The target is a bacterial HTH arsR-type domain-containing protein.

Target sequence: MNENQIETALIKLFGSTSRARILLFLFQNPQQSYYQREIMFEAGLSLQAAQRELKNLCVLGIIQKQETKSRVYYHINQTSPYYEPLKQISQVVEMDHDSGK

Starting nanobody, numbered sequentially along the chain: QVQLQESGGGLVMTGGSLRLSCAVSGRTSSLKGVAWFRQAPGKEREFVSGMALLFGTTYSADSVKDRFTISRDKTKNTVYLQMNSLKPEDTAVYYCAAARKGGLVLEGRAEDFDYWGQGTQVTVSS

Predicted starting complex, target first:
Amino acid sequence: MNENQIETALIKLFGSTSRARILLFLFQNPQQSYYQREIMFEAGLSLQAAQRELKNLCVLGIIQKQETKSRVYYHINQTSPYYEPLKQISQVVEMDHDSGK
Amino acid sequence: QVQLQESGGGLVMTGGSLRLSCAVSGRTSSLKGVAWFRQAPGKEREFVSGMALLFGTTYSADSVKDRFTISRDKTKNTVYLQMNSLKPEDTAVYYCAAARKGGLVLEGRAEDFDYWGQGTQVTVSS
Repeated sequence: MNENQIETALIKLFGSTSRARILLFLFQNPQQSYYQREIMFEAGLSLQAAQRELKNLCVLGIIQKQETKSRVYYHINQTSPYYEPLKQISQVVEMDHDSGK
Repeated sequence: QVQLQESGGGLVMTGGSLRLSCAVSGRTSSLKGVAWFRQAPGKEREFVSGMALLFGTTYSADSVKDRFTISRDKTKNTVYLQMNSLKPEDTAVYYCAAARKGGLVLEGRAEDFDYWGQGTQVTVSS
């Protein structure tokens, strides 16, 4: 199953395009911190929609926010009890694109 | 290593249309974004349109957003720039660029792109 099929499945599972896209994006590189603007651009969200979904994920303890005077960025909370389940959900349908070559 | 090869440039009349292609080969699984830039004689290279590859989210410069559309064919590893309603000021060398970084490449900064094609000339005559 490719990335489009994974996205569609998770949109239906979570009932939210915004939440599905943010989770799929962050779990591409769980060790990485991302600027709020990068998450917003990648997921195709308005500033308000991105802030709302990111706030909800922070409240759940799935991600953590880091603020400086000029920048807002987030990373996955790898100590969350939801970390391994969500990581596996984000990888359930991912196929090795290099197979056969 | 990633290789980019543009095609589809040429001479076209004002008001015409042209589609540029960018064939992407090599270790493409590391790529998170692609974009088109252009450089007119005597000007700096400027961002035209870009795509964040994970979800296909696109952004274009204000000067072209109503006329140019970036797209891709995943099965052919090819990125396109559809250019409509062309104007003489669109005359430039057009470059395909690719990056290992995601959504920030849509801010249009050339330094965020790791790989570049050699460019294809687009000339729009009056």

All structures and binding outcomes here are computed predictions, not measurements.

The first candidate is K101→R, in CDR3, and following this edit the binder is predicted to bind more strongly. The lysine has no steady contact with the target. The arginine rests against the target's Q32 and Y34, hydrogen-bonds to Q32 and the S33 backbone, and forms a salt bridge with E38. Its broad, charged tip can serve several polar partners at once, which may contribute to the gain. This candidate becomes the parent, the design on which further edits are made.

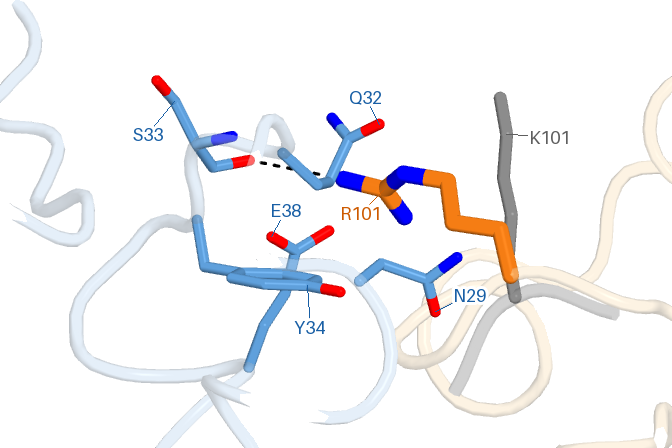
K101→R near the target's Q32, S33, Y34 and E38, with the old side chain gray, the new one orange and target residues blue. Dashes in these pictures mark polar contacts in a single prediction; the text follows the consensus of the predictions, so the two can differ.

Predicted binding after T57→G + R101→K is reduced. In CDR2, T57 lies against the target's F41 and hydrogen-bonds to its backbone, whereas glycine only grazes it. The restored lysine still meets the target's Q32 but lacks arginine's hydrogen bonds and salt bridge. The binder's G102 gains a backbone hydrogen bond to Q32, while its A52 loses the target's E42. Either edit could be responsible, and neither is kept.

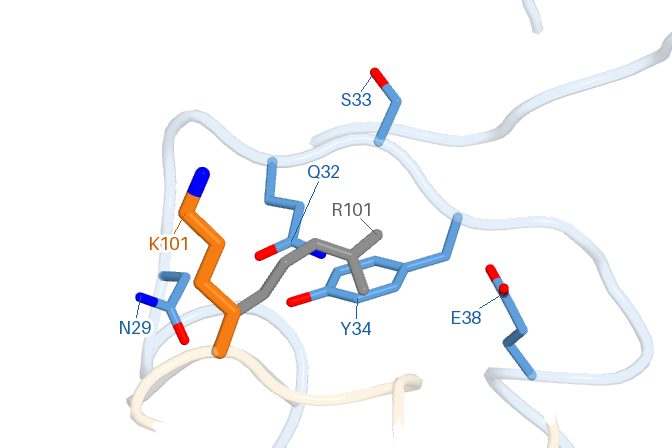
R101→K beside the target's Q32, S33, Y34 and E38.

With T57→S included, the binder is expected to outbind the parent. Serine keeps both the hydrogen bond to the target's F41 backbone and the contact with that residue, so the contacts alone do not explain the gain. Perhaps shedding threonine's methyl group lets the hydroxyl settle more comfortably. This becomes the parent.

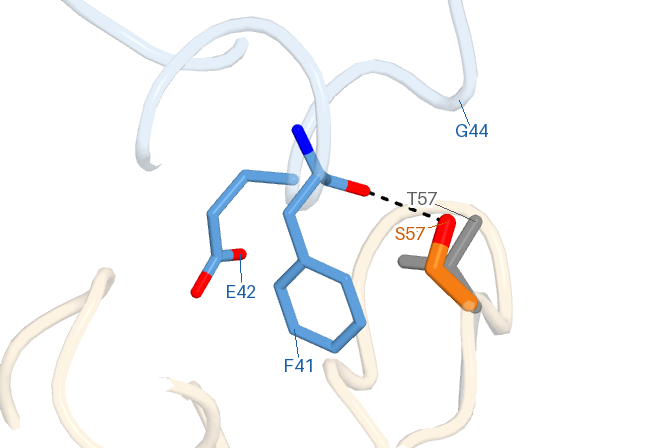
T57→S next to the target's F41, E42 and G44.

For F55→W, the model expects binding to fall. F55, in CDR2, sits against the target's E7, R21, L24 and A43. Tryptophan keeps E7, R21 and L24 and adds a hydrogen bond to the R21 backbone, but loses A43. Elsewhere, the binder's R101 and G102 gain polar contacts with the target's E38 and E42, while its A52, R101 and L106 give up other contacts. The larger ring may fit only by shifting its surroundings. The parent keeps F55.

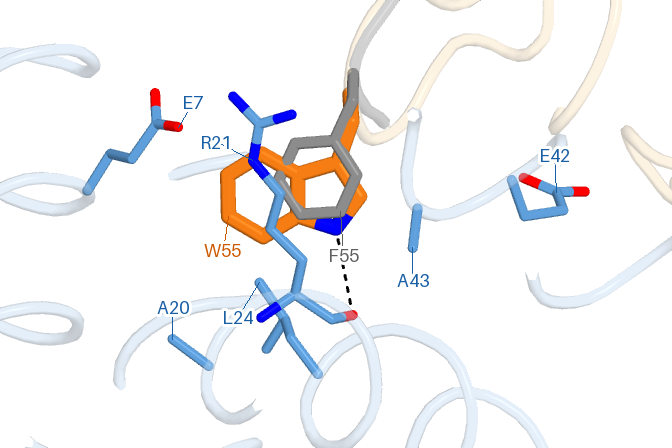
F55→W among the target's E7, R21, L24 and A43.

The R101→I change seems to do nothing to predicted binding. In this parent, R101 hydrogen-bonds to the target's Q32, and isoleucine replaces that bond with a nonpolar contact to the same residue. Neither the charge nor the hydrogen bond appears essential, which argues against reading too much into arginine's earlier polar network. With nothing gained, R101 stays.

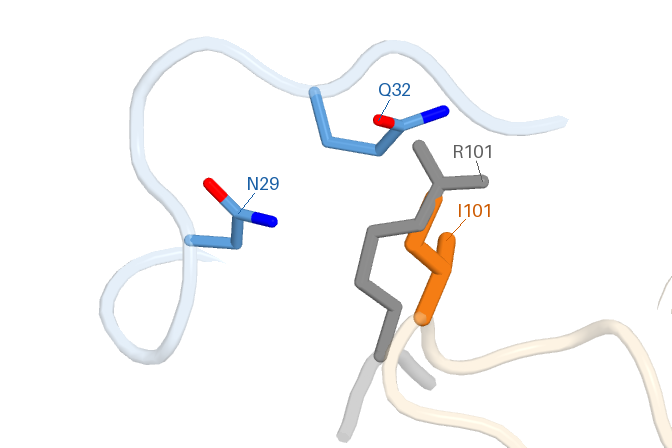
R101→I near the target's N29 and Q32.

From what the model says, G103→V + V105→I, both in CDR3, likely enhances binding. G103 offers only a backbone hydrogen bond to the target's E42. Valine keeps it and adds side-chain contact with F25, Y34, E38 and E42, while isoleucine at 105 leans on the target's F41 as valine did. The binder's G102 also gains a backbone hydrogen bond to E42, although its A52, L54 and R101 lose contact with or bonding to the target's E42, L24 and Q32, respectively. Filling the space beside the target's aromatic rings is a plausible source of the gain, but neither edit is tested alone. Both pass into the new parent.

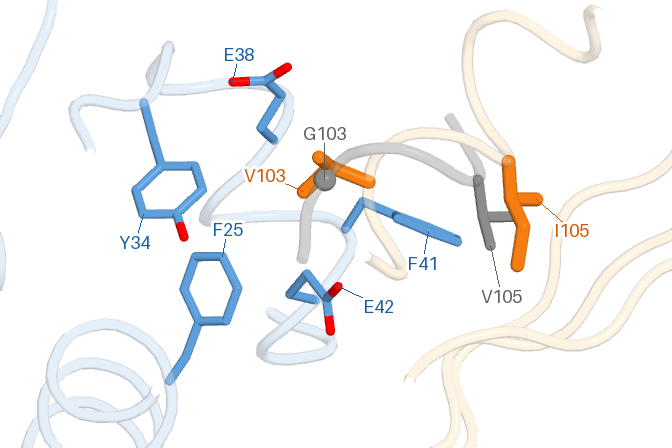
G103→V + V105→I with the target's F25, Y34, E38, F41 and E42.

Following V103→Y, the binder is predicted to bind more weakly. Tyrosine touches only the target's E38, giving up valine's contacts with F25, Y34 and E42, including the backbone hydrogen bond. The binder's R101 gains a salt bridge with E38, but its K32 leaves the target's Q28 and its L106 leaves E38. The space that takes a compact branched side chain seems too small for a ring. V103 is retained.

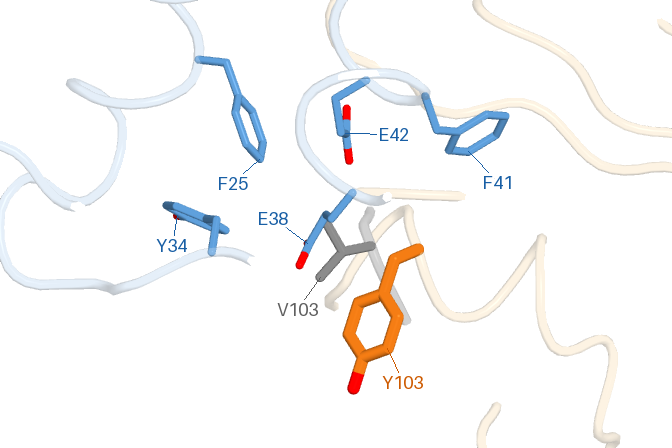
V103→Y beside the target's F25, Y34, E38 and E42.

Predicted binding after T28→V + G102→R is sharply reduced. Position 28, in CDR1, makes no steady target contact with either side chain. Arginine at 102 reaches the target's F25, N29 and Y34, but glycine's backbone hydrogen bond to E42 disappears. The neighboring V103 also loses the target's Y34 and E38, and the binder's K32 loses Q28. A bulky residue at 102 may displace the loop, though a contribution from T28→V cannot be excluded. The pair is dropped.

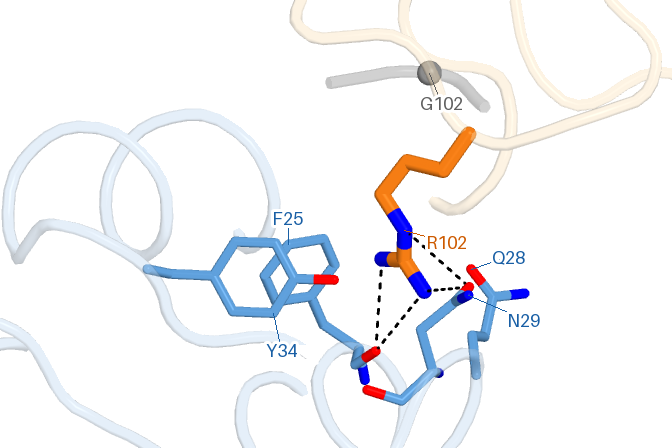
G102→R near the target's F25, Q28, N29 and Y34.

With S29→F included, the binder is expected to underperform the parent. S29, in CDR1, only brushes the target's D98, and phenylalanine finds no steady partner. So small a change in contacts does not account for the result. S29 stays.

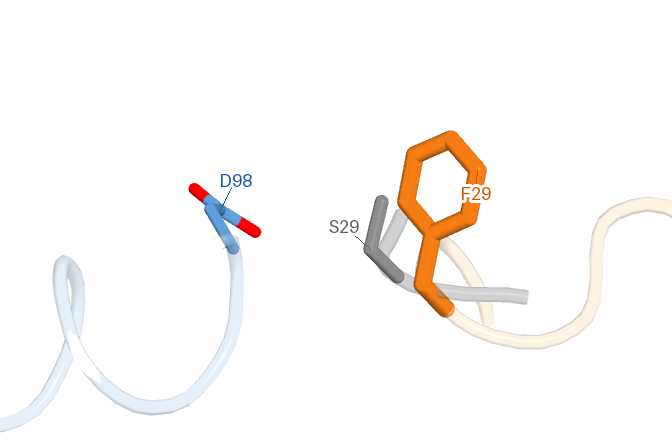
S29→F with the target's D98.

For S57→T, the model expects binding to fall. In the current parent, S57 hydrogen-bonds to the target's backbone at both F41 and G44. Threonine keeps its hold on F41 but loses the bond to G44, possibly because its methyl group restricts where the hydroxyl can point. Serine is thus favored over threonine in this background too, and it remains.

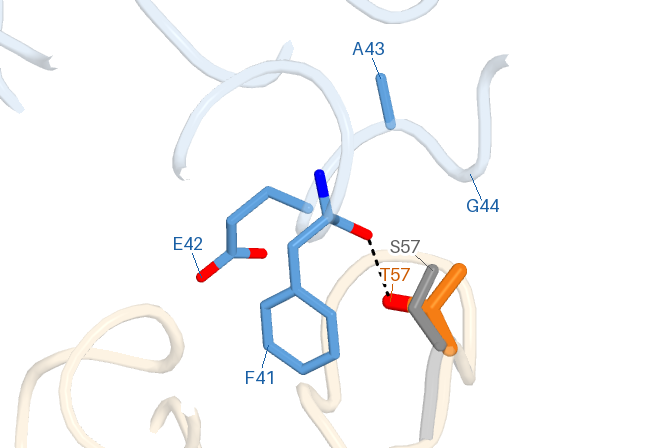
S57→T alongside the target's F41, E42, A43 and G44.

The F55→D change seems to hurt predicted binding badly. The model can no longer place the binder on the target with confidence, so no new contacts can be described. Aspartate removes the ring that covers the target's L24 and A43 and the nearby E7 and R21. It would also bring a negative charge to a partly nonpolar site near E7, a cost that R21 apparently cannot offset. The parent is unchanged.

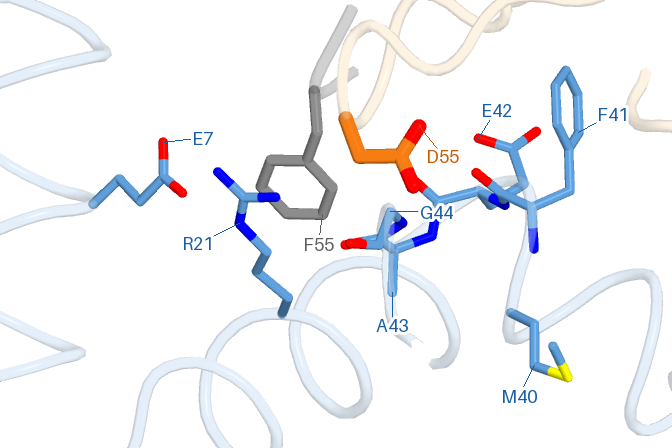
F55→D laid onto the parent's pose, near the target's E7, R21, E42 and A43.

From what the model says, S29→N + L106→V likely diminishes binding greatly. No reliable arrangement of the complex emerges. In the parent, S29 merely skims the target's D98, whereas L106, in CDR3, lies across R37, E38 and F41. A shorter valine might fail to span that surface, but an edit at 29 has already cost predicted binding on its own, so the blame cannot be assigned. Neither edit is carried forward.

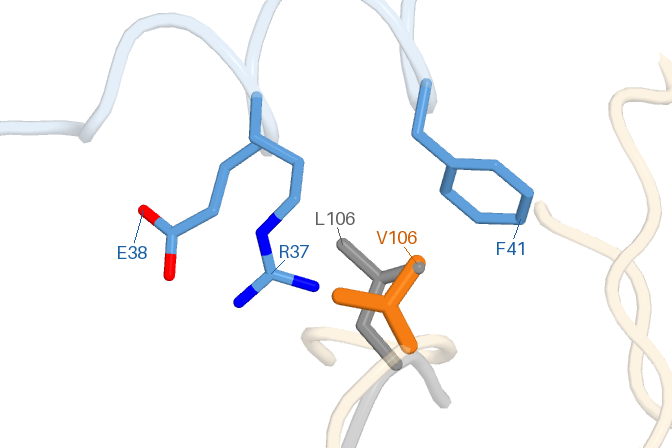
L106→V by the target's R37, E38 and F41.

Following F55→L, the binder is predicted to bind much more weakly. Leucine still meets the target's R21 and L24 but no longer reaches E7 or A43. The binder's S57 gains a hydrogen bond to the target's E42 backbone, while its G102 loses its bond to that residue. Being hydrophobic is apparently not enough at 55, where the breadth of the ring seems to count. The edit is discarded.

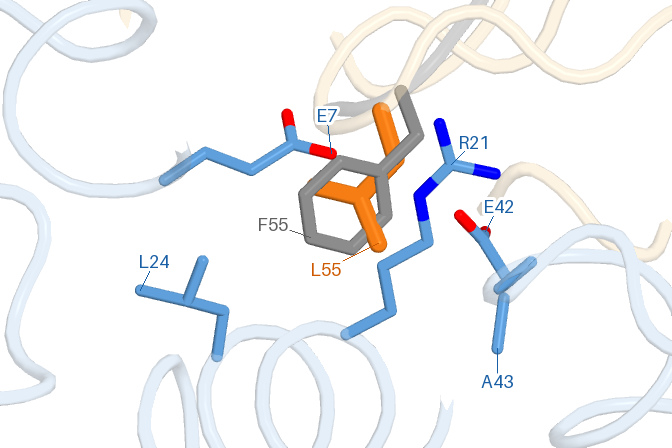
F55→L among the target's E7, R21, L24 and A43.

Predicted binding after G102→S is reduced. Serine hydrogen-bonds to the target's E42 in place of glycine's backbone bond, and the binder's S57 gains a bond to the E42 backbone. These contacts show no obvious deficit. One possibility is that the loop needs a backbone shape that glycine adopts most easily. G102 is kept.

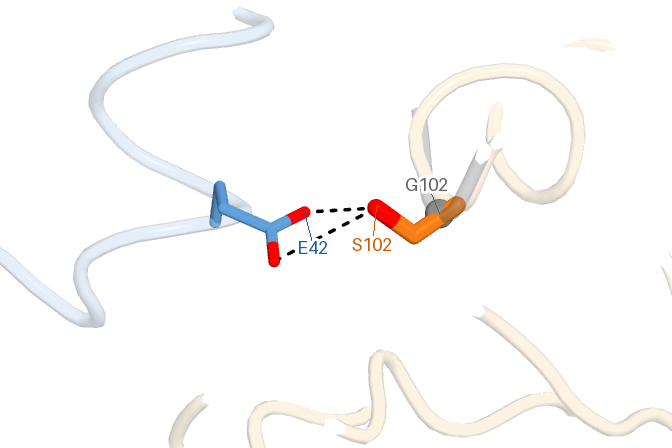
G102→S next to the target's E42.

With L54→G + R101→H included, the binder is expected to fall far short of the parent. L54, in CDR2, rests on the target's F25 and Q28, and glycine leaves that surface uncovered. The binder's K32 also loses Q28. Position 101 trades a faint touch on the target's Q32 and Y34 for a faint touch on N29 and E42. Since 101 has tolerated isoleucine, the missing leucine is the likelier cause, though it is not tested separately. Both edits are set aside.

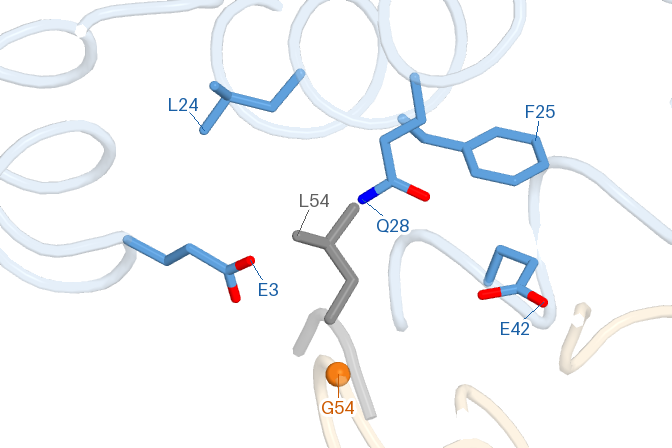
L54→G near the target's L24, F25 and Q28.

For L106→A + E107→N, the model expects binding to fall steeply. It finds no trustworthy placement for the binder. Alanine lacks the reach of L106 across the target's R37, E38 and F41, and neutral asparagine cannot reproduce the salt bridge from E107 to R37. Losing nonpolar cover and a charge pair together could loosen this end of CDR3, but their shares are unknown. The parent stands.

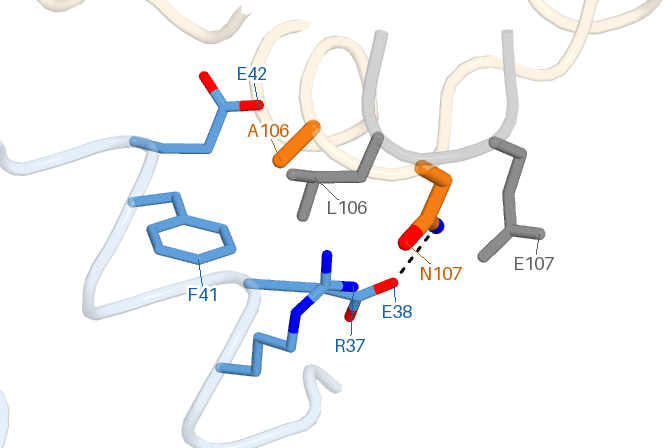
L106→A + E107→N with the target's R37, E38 and F41.

The F55→M change seems to hurt predicted binding. Methionine keeps the target's R21, L24 and A43 and picks up E42, but loses E7. The penalty is milder than with leucine, perhaps because the longer, flexible chain fills more of the site while still falling short of a flat ring. F55 stays.

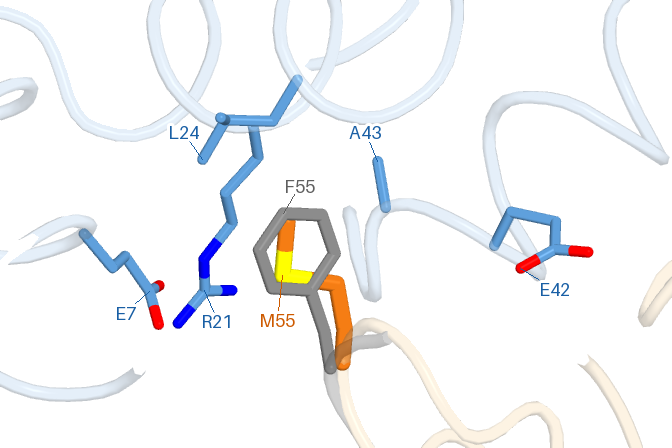
F55→M among the target's E7, R21, L24, E42 and A43.

From what the model says, F55→L + G102→N likely diminishes binding greatly. The complex is too uncertain to read contacts from. The edits replace the ring that spans the target's E7, R21, L24 and A43 and the glycine whose backbone binds E42. F55→L alone already causes a large predicted loss, so little can be concluded about asparagine. The pair is not adopted.

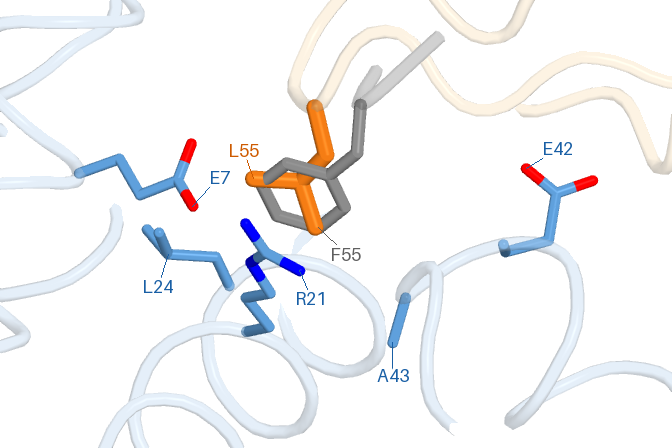
F55→L near the target's E7, R21, L24 and A43.

The best design carries T57→S + K101→R + G103→V + V105→I. It is predicted to bind far better than the starting nanobody, and its interface is modelled with confidence.

Final sequence: QVQLQESGGGLVMTGGSLRLSCAVSGRTSSLKGVAWFRQAPGKEREFVSGMALLFGSTYSADSVKDRFTISRDKTKNTVYLQMNSLKPEDTAVYYCAAARRGVLILEGRAEDFDYWGQGTQVTVSS

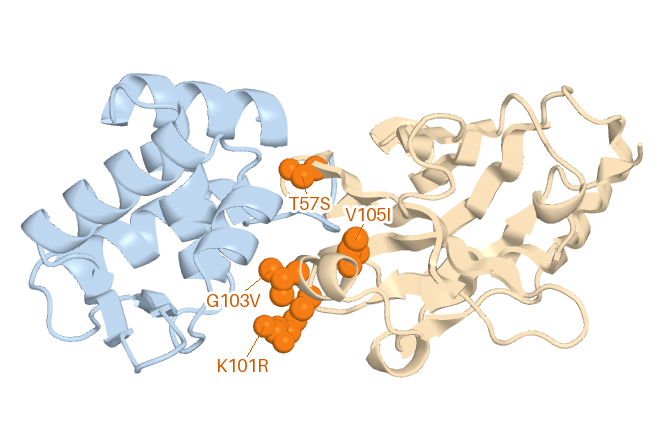
The final complex, with the target pale blue, the binder pale orange and the side chains that differ from the start as orange spheres.

The predictions favor a binder that covers the target's helical surface around L24, F25 and F41 with closely fitted nonpolar side chains. In CDR2, they prefer phenylalanine at 55, spanning the target's E7, R21, L24 and A43, over every larger, aliphatic or acidic replacement tried. Serine suits 57, where its small hydroxyl reaches the target's backbone at F41 and G44. L54 appears worth keeping against the target's F25 and Q28, and the binder's A52 and Y59 add cover on F41.

In CDR3, the predictions favor glycine at 102 and a compact valine at 103, both hydrogen-bonding through the backbone to the target's E42, with the valine tucked against F25, Y34 and E38. The binder's I105 and L106 supply aliphatic contact with the target's F41, and its acidic E107 pairs with R37, although these positions are only tested in combined edits. Position 101 is more permissive, with arginine favored over lysine and isoleucine doing about as well as arginine. The binder's K32 on the target's Q28 and its framework K74 on E3 and N4 complete the interface, but neither is varied.

The predictions argue against replacing the binder's F55, adding a side chain at 102, placing tyrosine at 103 or phenylalanine at 29 and, less certainly, shortening L54 or L106 or removing the charge at 107. An added hydrogen bond or salt bridge does not rescue a candidate that gives up the close fit at 55 or 103.